Engineer: The target is a DUF4262 domain-containing protein from Sphingomonadaceae: MSDRPLNDYETRILANVRDHGCHVVSVFDSEDDAKSFVYSVGFWESVGQPEVIILGLPAQMGAFAVNETYRQCKAGLQLADGQLIEGLLDGYDVTCMARAVDRQHLIPDYLNSALWYHNFRTGQPLDAVYQLVWTYEGRWPWDEAAPVELLEDQPLLYSGKFH

The starting nanobody, numbered sequentially along its chain, is: EVQLVESGGGLVQPGGSLTLSCAASGFTIGLMMPAWYRQAPGKKRELVAGILSSGLWLYMDSVKGRFTISRDNAKNSVYLQMNSLRAEDTAVYYCAAEDASGYGLENRAEYWGQGTLVTVSS

Modelled complex:
Amino acid sequence: MSDRPLNDYETRILANVRDHGCHVVSVFDSEDDAKSFVYSVGFWESVGQPEVIILGLPAQMGAFAVNETYRQCKAGLQLADGQLIEGLLDGYDVTCMARAVDRQHLIPDYLNSALWYHNFRTGQPLDAVYQLVWTYEGRWPWDEAAPVELLEDQPLLYSGKFH
Amino acid sequence: EVQLVESGGGLVQPGGSLTLSCAASGFTIGLMMPAWYRQAPGKKRELVAGILSSGLWLYMDSVKGRFTISRDNAKNSVYLQMNSLRAEDTAVYYCAAEDASGYGLENRAEYWGQGTLVTVSS
Repeated sequence: MSDRPLNDYETRILANVRDHGCHVVSVFDSEDDAKSFVYSVGFWESVGQPEVIILGLPAQMGAFAVNETYRQCKAGLQLADGQLIEGLLDGYDVTCMARAVDRQHLIPDYLNSALWYHNFRTGQPLDAVYQLVWTYEGRWPWDEAAPVELLEDQPLLYSGKFH
Repeated sequence: EVQLVESGGGLVQPGGSLTLSCAASGFTIGLMMPAWYRQAPGKKRELVAGILSSGLWLYMDSVKGRFTISRDNAKNSVYLQMNSLRAEDTAVYYCAAEDASGYGLENRAEYWGQGTLVTVSS
């Protein structure tokens, strides 16, 4: 693999994947249309599943959802486009669905550490990520009755409607 | 200097009401996602209520209909109105605001107040 020294951040990612099965990245950018998202690093290595990204929730809540997805995958969950995933955010009346992220959105702006880690470990580009799409008051972002703000909080990184 | 300062905690009887206040200084609260968290002894810190980037409100199930989060951008402040208080609402309540200064490398900064104690007891 690489023989250059890793920096402290890269070393932390490796340690977290080794010791906990994944590393969780939380991002919030108030200057560029206020983006908030959380994503995983190391799912493919630890549980043989694509990485996941969840947008629009407070960071601790998003991190909980990502870690719970890890635990369910370790227990046998197989991620697929359109997969309903229960129990990620118990206590907040939220249901999640996994949606396959389009290749055009597999970019550093969304997934910088996951892109680096996958290439570092495999020599190949990361090509499989799912967005965890969440409901607000029982509604999906694509529902006609959903508040327009729901789509603003979680931009769709996937193609096609789902029913 | 960046600060979040909570106030309004205290002792209240079950069924009572309190208003928590959080004054922000050193940054603009309206450009962030403000939230109230609480931590009871021996429990994990949990999100009680938050205002998402779009302005939607998020509440934990056990406080829906009893608590209301609000923001006053002119006063650079956020509030939690707590009604119909129950013994299980006893906790230290923290004001928090999320701010990120970059992409993808754990550049998110979170600001936290020092907490205000709410005790619900007869």

Analyst: All structures and outcomes here are computed predictions, not measurements.

Engineer: What does leucine in place of Glu110, in the binder's CDR3, do?

Analyst: Predicted binding is essentially unchanged. The glutamate only grazes target Gln60, and leucine finds no lasting contact, so there seems little to gain or lose. The starting design stays.

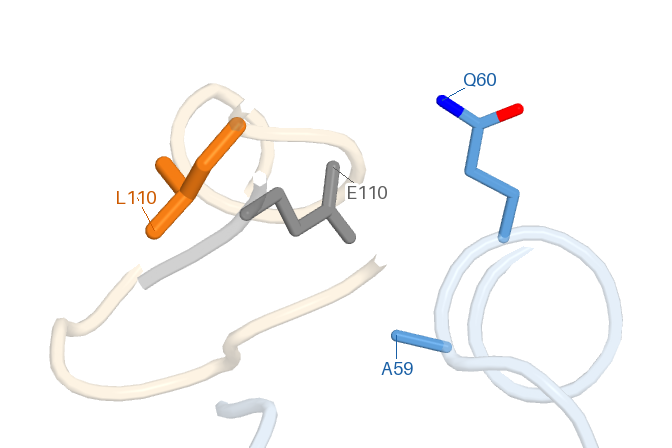
Leucine (orange) in place of binder Glu110 (gray), with target Ala59 and Gln60 (blue). Throughout, dashed lines are the polar contacts of just the one model drawn; some don't hold up in repeat predictions, and the text doesn't count them.

Engineer: And alanine in place of Met32, in CDR1?

Analyst: That is predicted to bind better. Methionine brushes target Phe28, whereas alanine has no steady contact, and the neighboring binder Met33 now rests against target Pro58. A smaller side chain may let the loop settle more favorably. This becomes the best design so far.

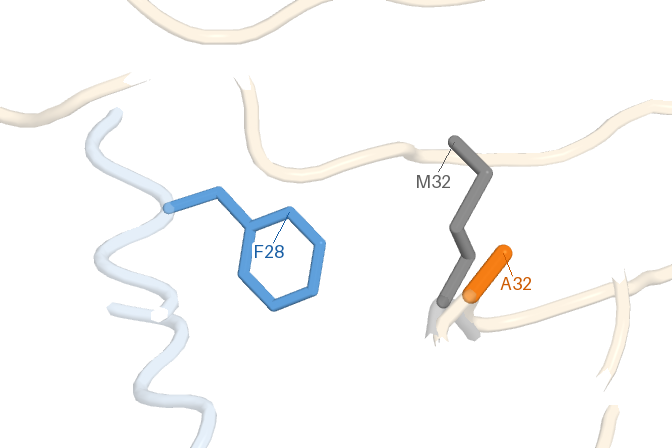
Alanine in place of binder Met32, with target Phe28.

Engineer: Building on that, what about arginine in place of Tyr103, in CDR3?

Analyst: Predicted affinity is higher, and Arg103 is carried forward. Neither side chain steadily touches the target. However, binder Leu105 gains packing against target Tyr9, and binder Asn107 gains a hydrogen bond to the backbone of target Phe28, suggesting an indirect effect through loop shape.

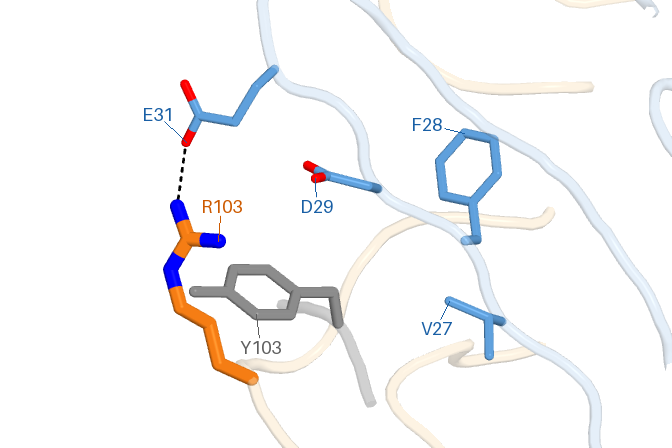
Arginine in place of binder Tyr103, with target Val27, Phe28, Asp29 and Glu31.

Engineer: How does proline in place of Ser54, in CDR2, fare?

Analyst: It is predicted to bind far worse, so serine stays. Serine lies against target Glu149 and hydrogen-bonds to target Asp153 through both backbone and side chain. Proline, with neither an amide hydrogen nor a hydroxyl, loses those bonds and only skims Glu149. Packing on target Phe28, Pro58 and Asp153 also thins. New hydrogen bonds from binder Ser53 and Glu106 apparently cannot compensate.

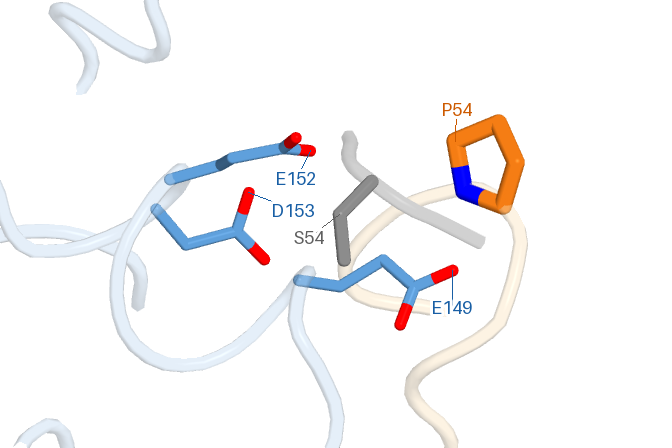
Proline in place of binder Ser54, with target Glu149, Glu152 and Asp153.

Engineer: What happens with tyrosine in place of Glu106, in CDR3?

Analyst: Predicted affinity is about the same, and glutamate is retained. Both residues pack against target Tyr9, but tyrosine lacks the hydrogen bond to target His23, which therefore looks dispensable.

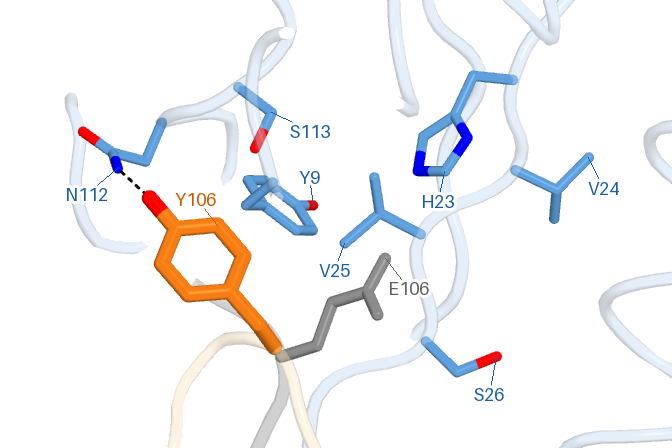
Tyrosine in place of binder Glu106, with target residues including Tyr9 and His23.

Engineer: And threonine in place of Trp57, in CDR2?

Analyst: This substitution is predicted to boost binding and joins the best design so far. Either residue hydrogen-bonds to target Tyr136 through its backbone. The new contact lies elsewhere: a salt bridge between binder framework Lys64 and target Glu137. Removing the bulky indole may help that region approach the target.

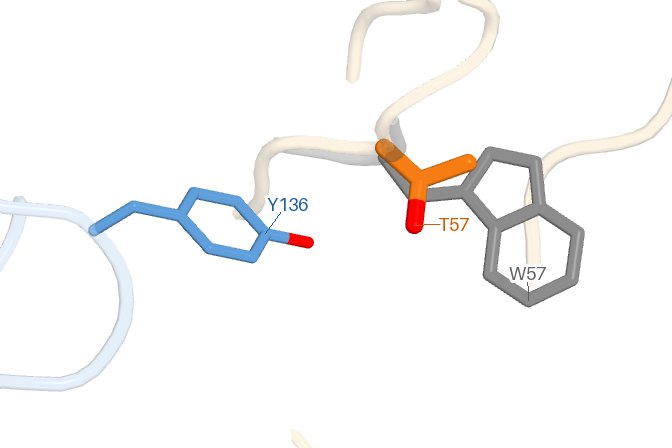
Threonine in place of binder Trp57, with target Tyr136.

Engineer: What about valine in place of that Thr57?

Analyst: Predicted binding holds level, so threonine remains. Valine has a similar shape and keeps the backbone bond to target Tyr136, implying that threonine's hydroxyl adds little.

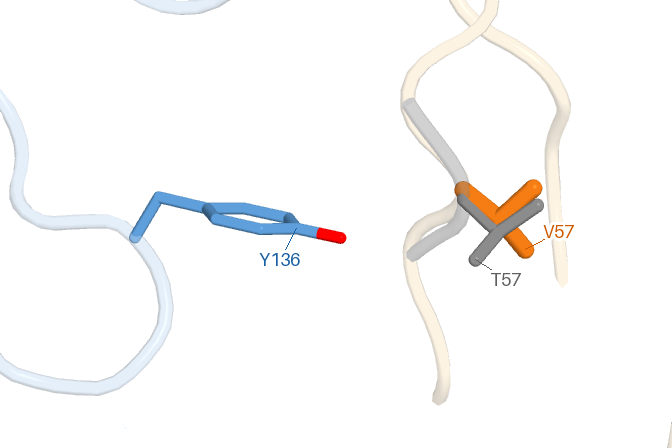
Valine in place of binder Thr57, with target Tyr136.

Engineer: Next door in CDR2, what does valine in place of Leu58 do?

Analyst: It makes no appreciable difference to predicted affinity. Leucine touches target Pro58 and Met61, while the shorter valine reaches only Pro58. Binder Trp112 also loses contact with target Gln60. The remaining hydrophobic packing seems sufficient, though Leu58 stays.

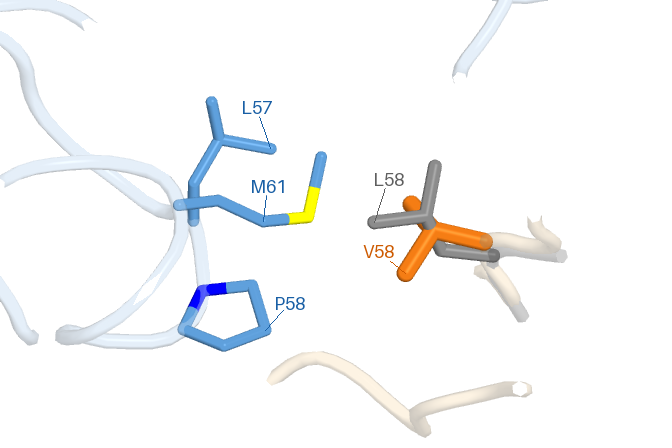
Valine in place of binder Leu58, with target Leu57, Pro58 and Met61.

Engineer: How about phenylalanine in place of Leu52, also in CDR2?

Analyst: Predicted binding is sharply reduced, and leucine is kept. Leucine sits against target Pro58 and Asp153, and the ring additionally reaches target Leu57, Trp134 and Tyr136. But binder Glu98 trades its packing on target Pro58 and Ala59 for Phe28, and binder Leu105 leaves target Tyr9. The extra bulk plausibly shifts how CDR3 sits, outweighing the added local contacts.

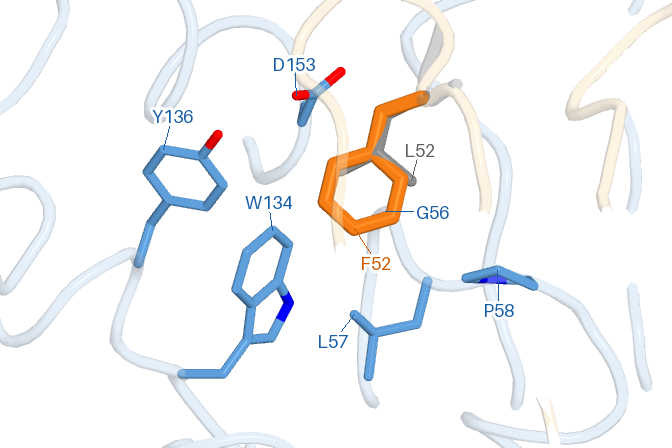
Phenylalanine in place of binder Leu52, with target Leu57, Pro58, Trp134, Tyr136 and Asp153.

Engineer: What comes of serine in place of Leu105, in CDR3?

Analyst: It is predicted to bind about equally well, so Leu105 remains. Serine still meets target Tyr9, suggesting that this contact needs no large hydrophobic group. Binder Trp112 again parts from target Gln60 without evident cost.

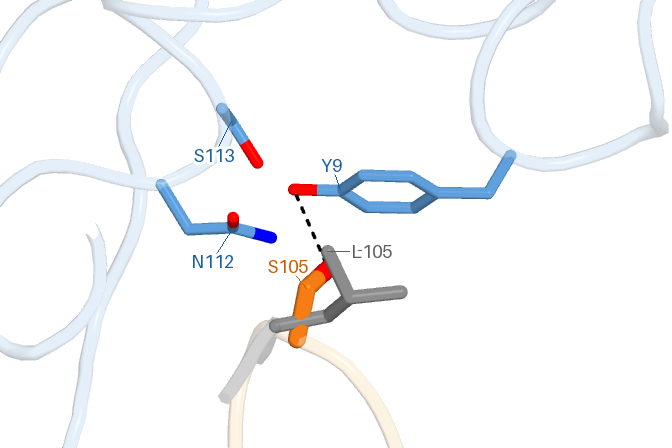
Serine in place of binder Leu105, with target Tyr9, Asn112 and Ser113.

Engineer: Back in CDR2, what about leucine in place of Thr57?

Analyst: Predicted affinity hardly moves. The backbone bond to target Tyr136 persists with this larger, nonpolar side chain, and the best design so far keeps threonine.

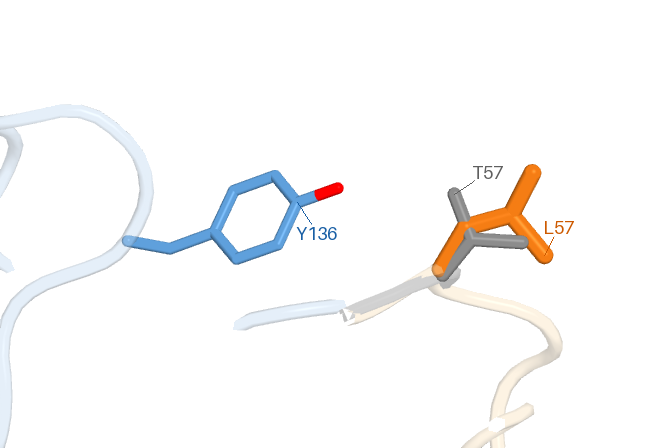
Leucine in place of binder Thr57, with target Tyr136.

Engineer: And alanine in place of Thr57?

Analyst: Predicted binding is again unchanged, and threonine stays. The bond to target Tyr136 survives, though binder Trp112 lets go of target Gln60. Since threonine, valine, leucine and alanine perform alike, the earlier gain probably comes from removing tryptophan.

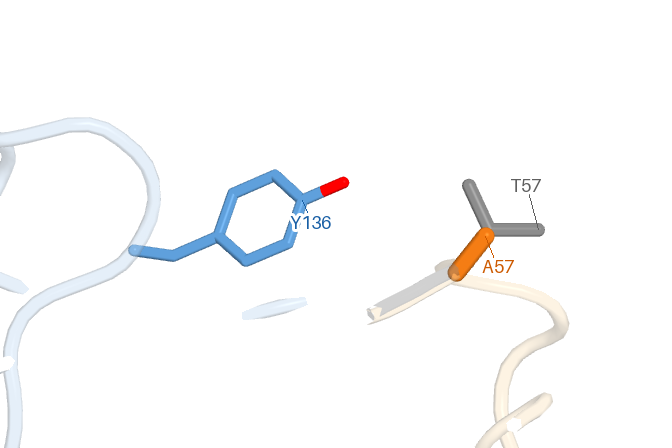
Alanine in place of binder Thr57, with target Tyr136.

Engineer: How does the trial with asparagine in place of Ser54 turn out?

Analyst: Predicted affinity is much lower, so serine is retained. Asparagine still packs against target Glu149 and bonds to target Asp153 through its side chain, but the backbone hydrogen bond disappears. Binder Lys64 and Trp112 lose target Glu137 and Gln60, respectively, while binder Arg103 gains a salt bridge to target Asp29. The larger side chain may push the binder's backbone out of position.

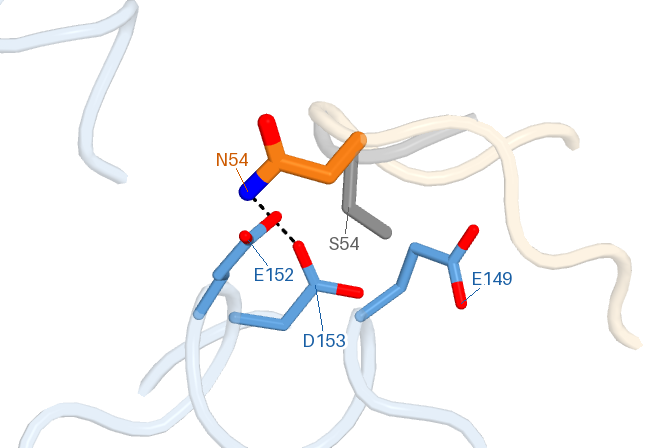
Asparagine in place of binder Ser54, with target Glu149, Glu152 and Asp153.

Engineer: And glutamate in place of Ser54?

Analyst: That is predicted to diminish binding greatly, and serine stays. The backbone bond to target Asp153 remains, but the side-chain bond goes, as does binder Leu52's packing there. Glutamate lies against target Glu149, Glu152 and Asp153, close enough to the latter two that charge repulsion is likely. Of the residues tried here, only serine bonds to Asp153 through both backbone and side chain, which may explain its advantage.

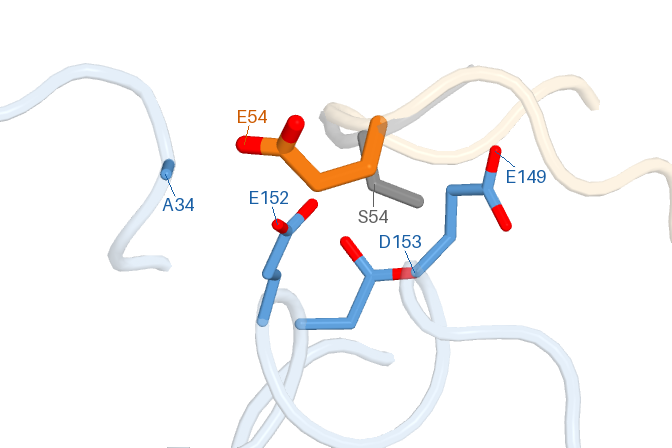
Glutamate in place of binder Ser54, with target Ala34, Glu149, Glu152 and Asp153.

Engineer: What does arginine in place of Ser101, in CDR3, do?

Analyst: Predicted binding is much the same, so it is not adopted. Neither residue has a stable target contact. Binder Leu58 picks up target Tyr136, while binder Glu106 and Trp112 lose packing on target Tyr9 and Gln60, respectively, with no clear net effect.

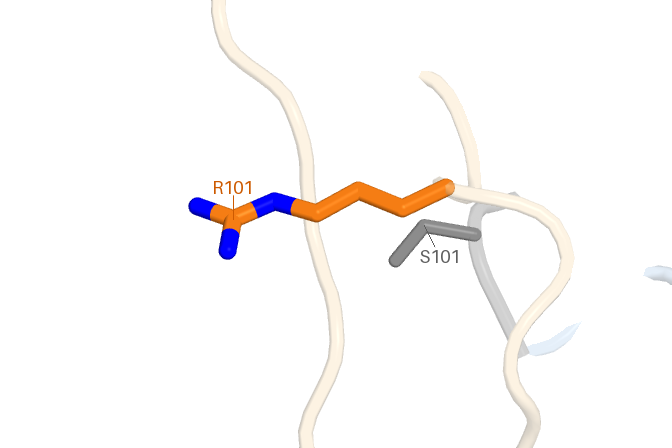
Arginine in place of binder Ser101, with no target residue near enough to draw.

Engineer: And glutamine in place of Glu106?

Analyst: Predicted affinity is similar, and glutamate remains. In the best design so far, it packs against target Tyr9 and Val25, forms a salt bridge with Arg12 and hydrogen-bonds to His23. Glutamine merely grazes target Tyr9 and Ser26, and binder Trp112 loses target Gloss60. The contacts do not explain why these losses cost so little.

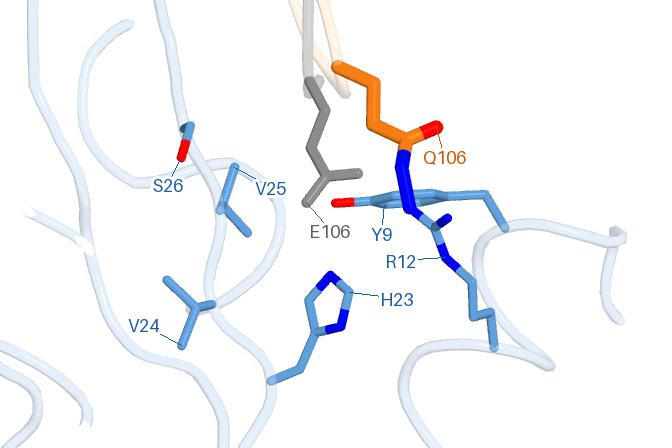
Glutamine in place of binder Glu106, with target Tyr9, Arg12, His23, Val25 and Ser26.

Engineer: Which design is best overall?

Analyst: The one with alanine in place of Met32, arginine in place of Tyr103 and threonine in place of Trp57. It is predicted to bind far better than the start, with a confidently modelled interface: EVQLVESGGGLVQPGGSLTLSCAASGFTIGLAMPAWYRQAPGKKRELVAGILSSGLTLYMDSVKGRFTISRDNAKNSVYLQMNSLRAEDTAVYYCAAEDASGRGLENRAEYWGQGTLVTVSS

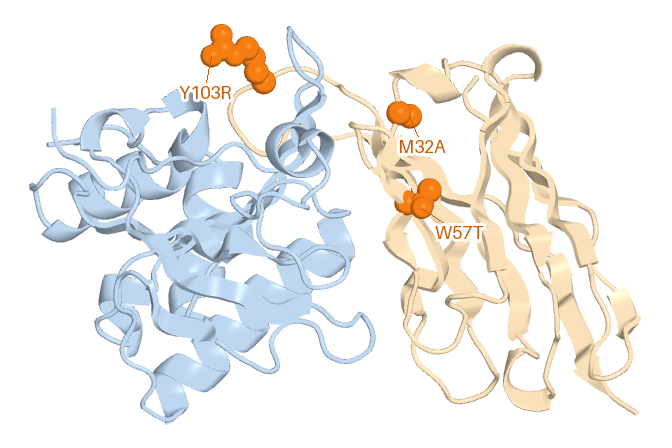
The final complex, with the target pale blue, the binder pale orange and the substituted Ala32, Thr57 and Arg103 side chains as orange spheres.

Engineer: What does this target want from a binder?

Analyst: The predictions favor a closely fitted CDR2. Binder position 54 suits a small, uncharged hydrogen-bond donor, serine, facing target Asp153, and position 52 suits a medium aliphatic side chain, leucine, against target Pro58.

Other modelled contacts spread widely, though no trial varies these residues. Binder Leu56 lies among target Tyr136, Pro147 and Leu150. Binder framework Leu47, Met60 and Asp61 gather around target Tyr92, while binder Met33, Glu98 and Arg108 together cover target Phe28, Pro58 and Ala59.

The predicted gains come from side chains without steady target contacts: alanine at binder position 32, arginine at 103 and something smaller than tryptophan at 57. Binder positions 58, 101, 105, 106 and 110 tolerate the substitutions tried. The predictions argue most strongly against aromatic bulk at 52, and against proline, a larger side chain or negative charge at 54.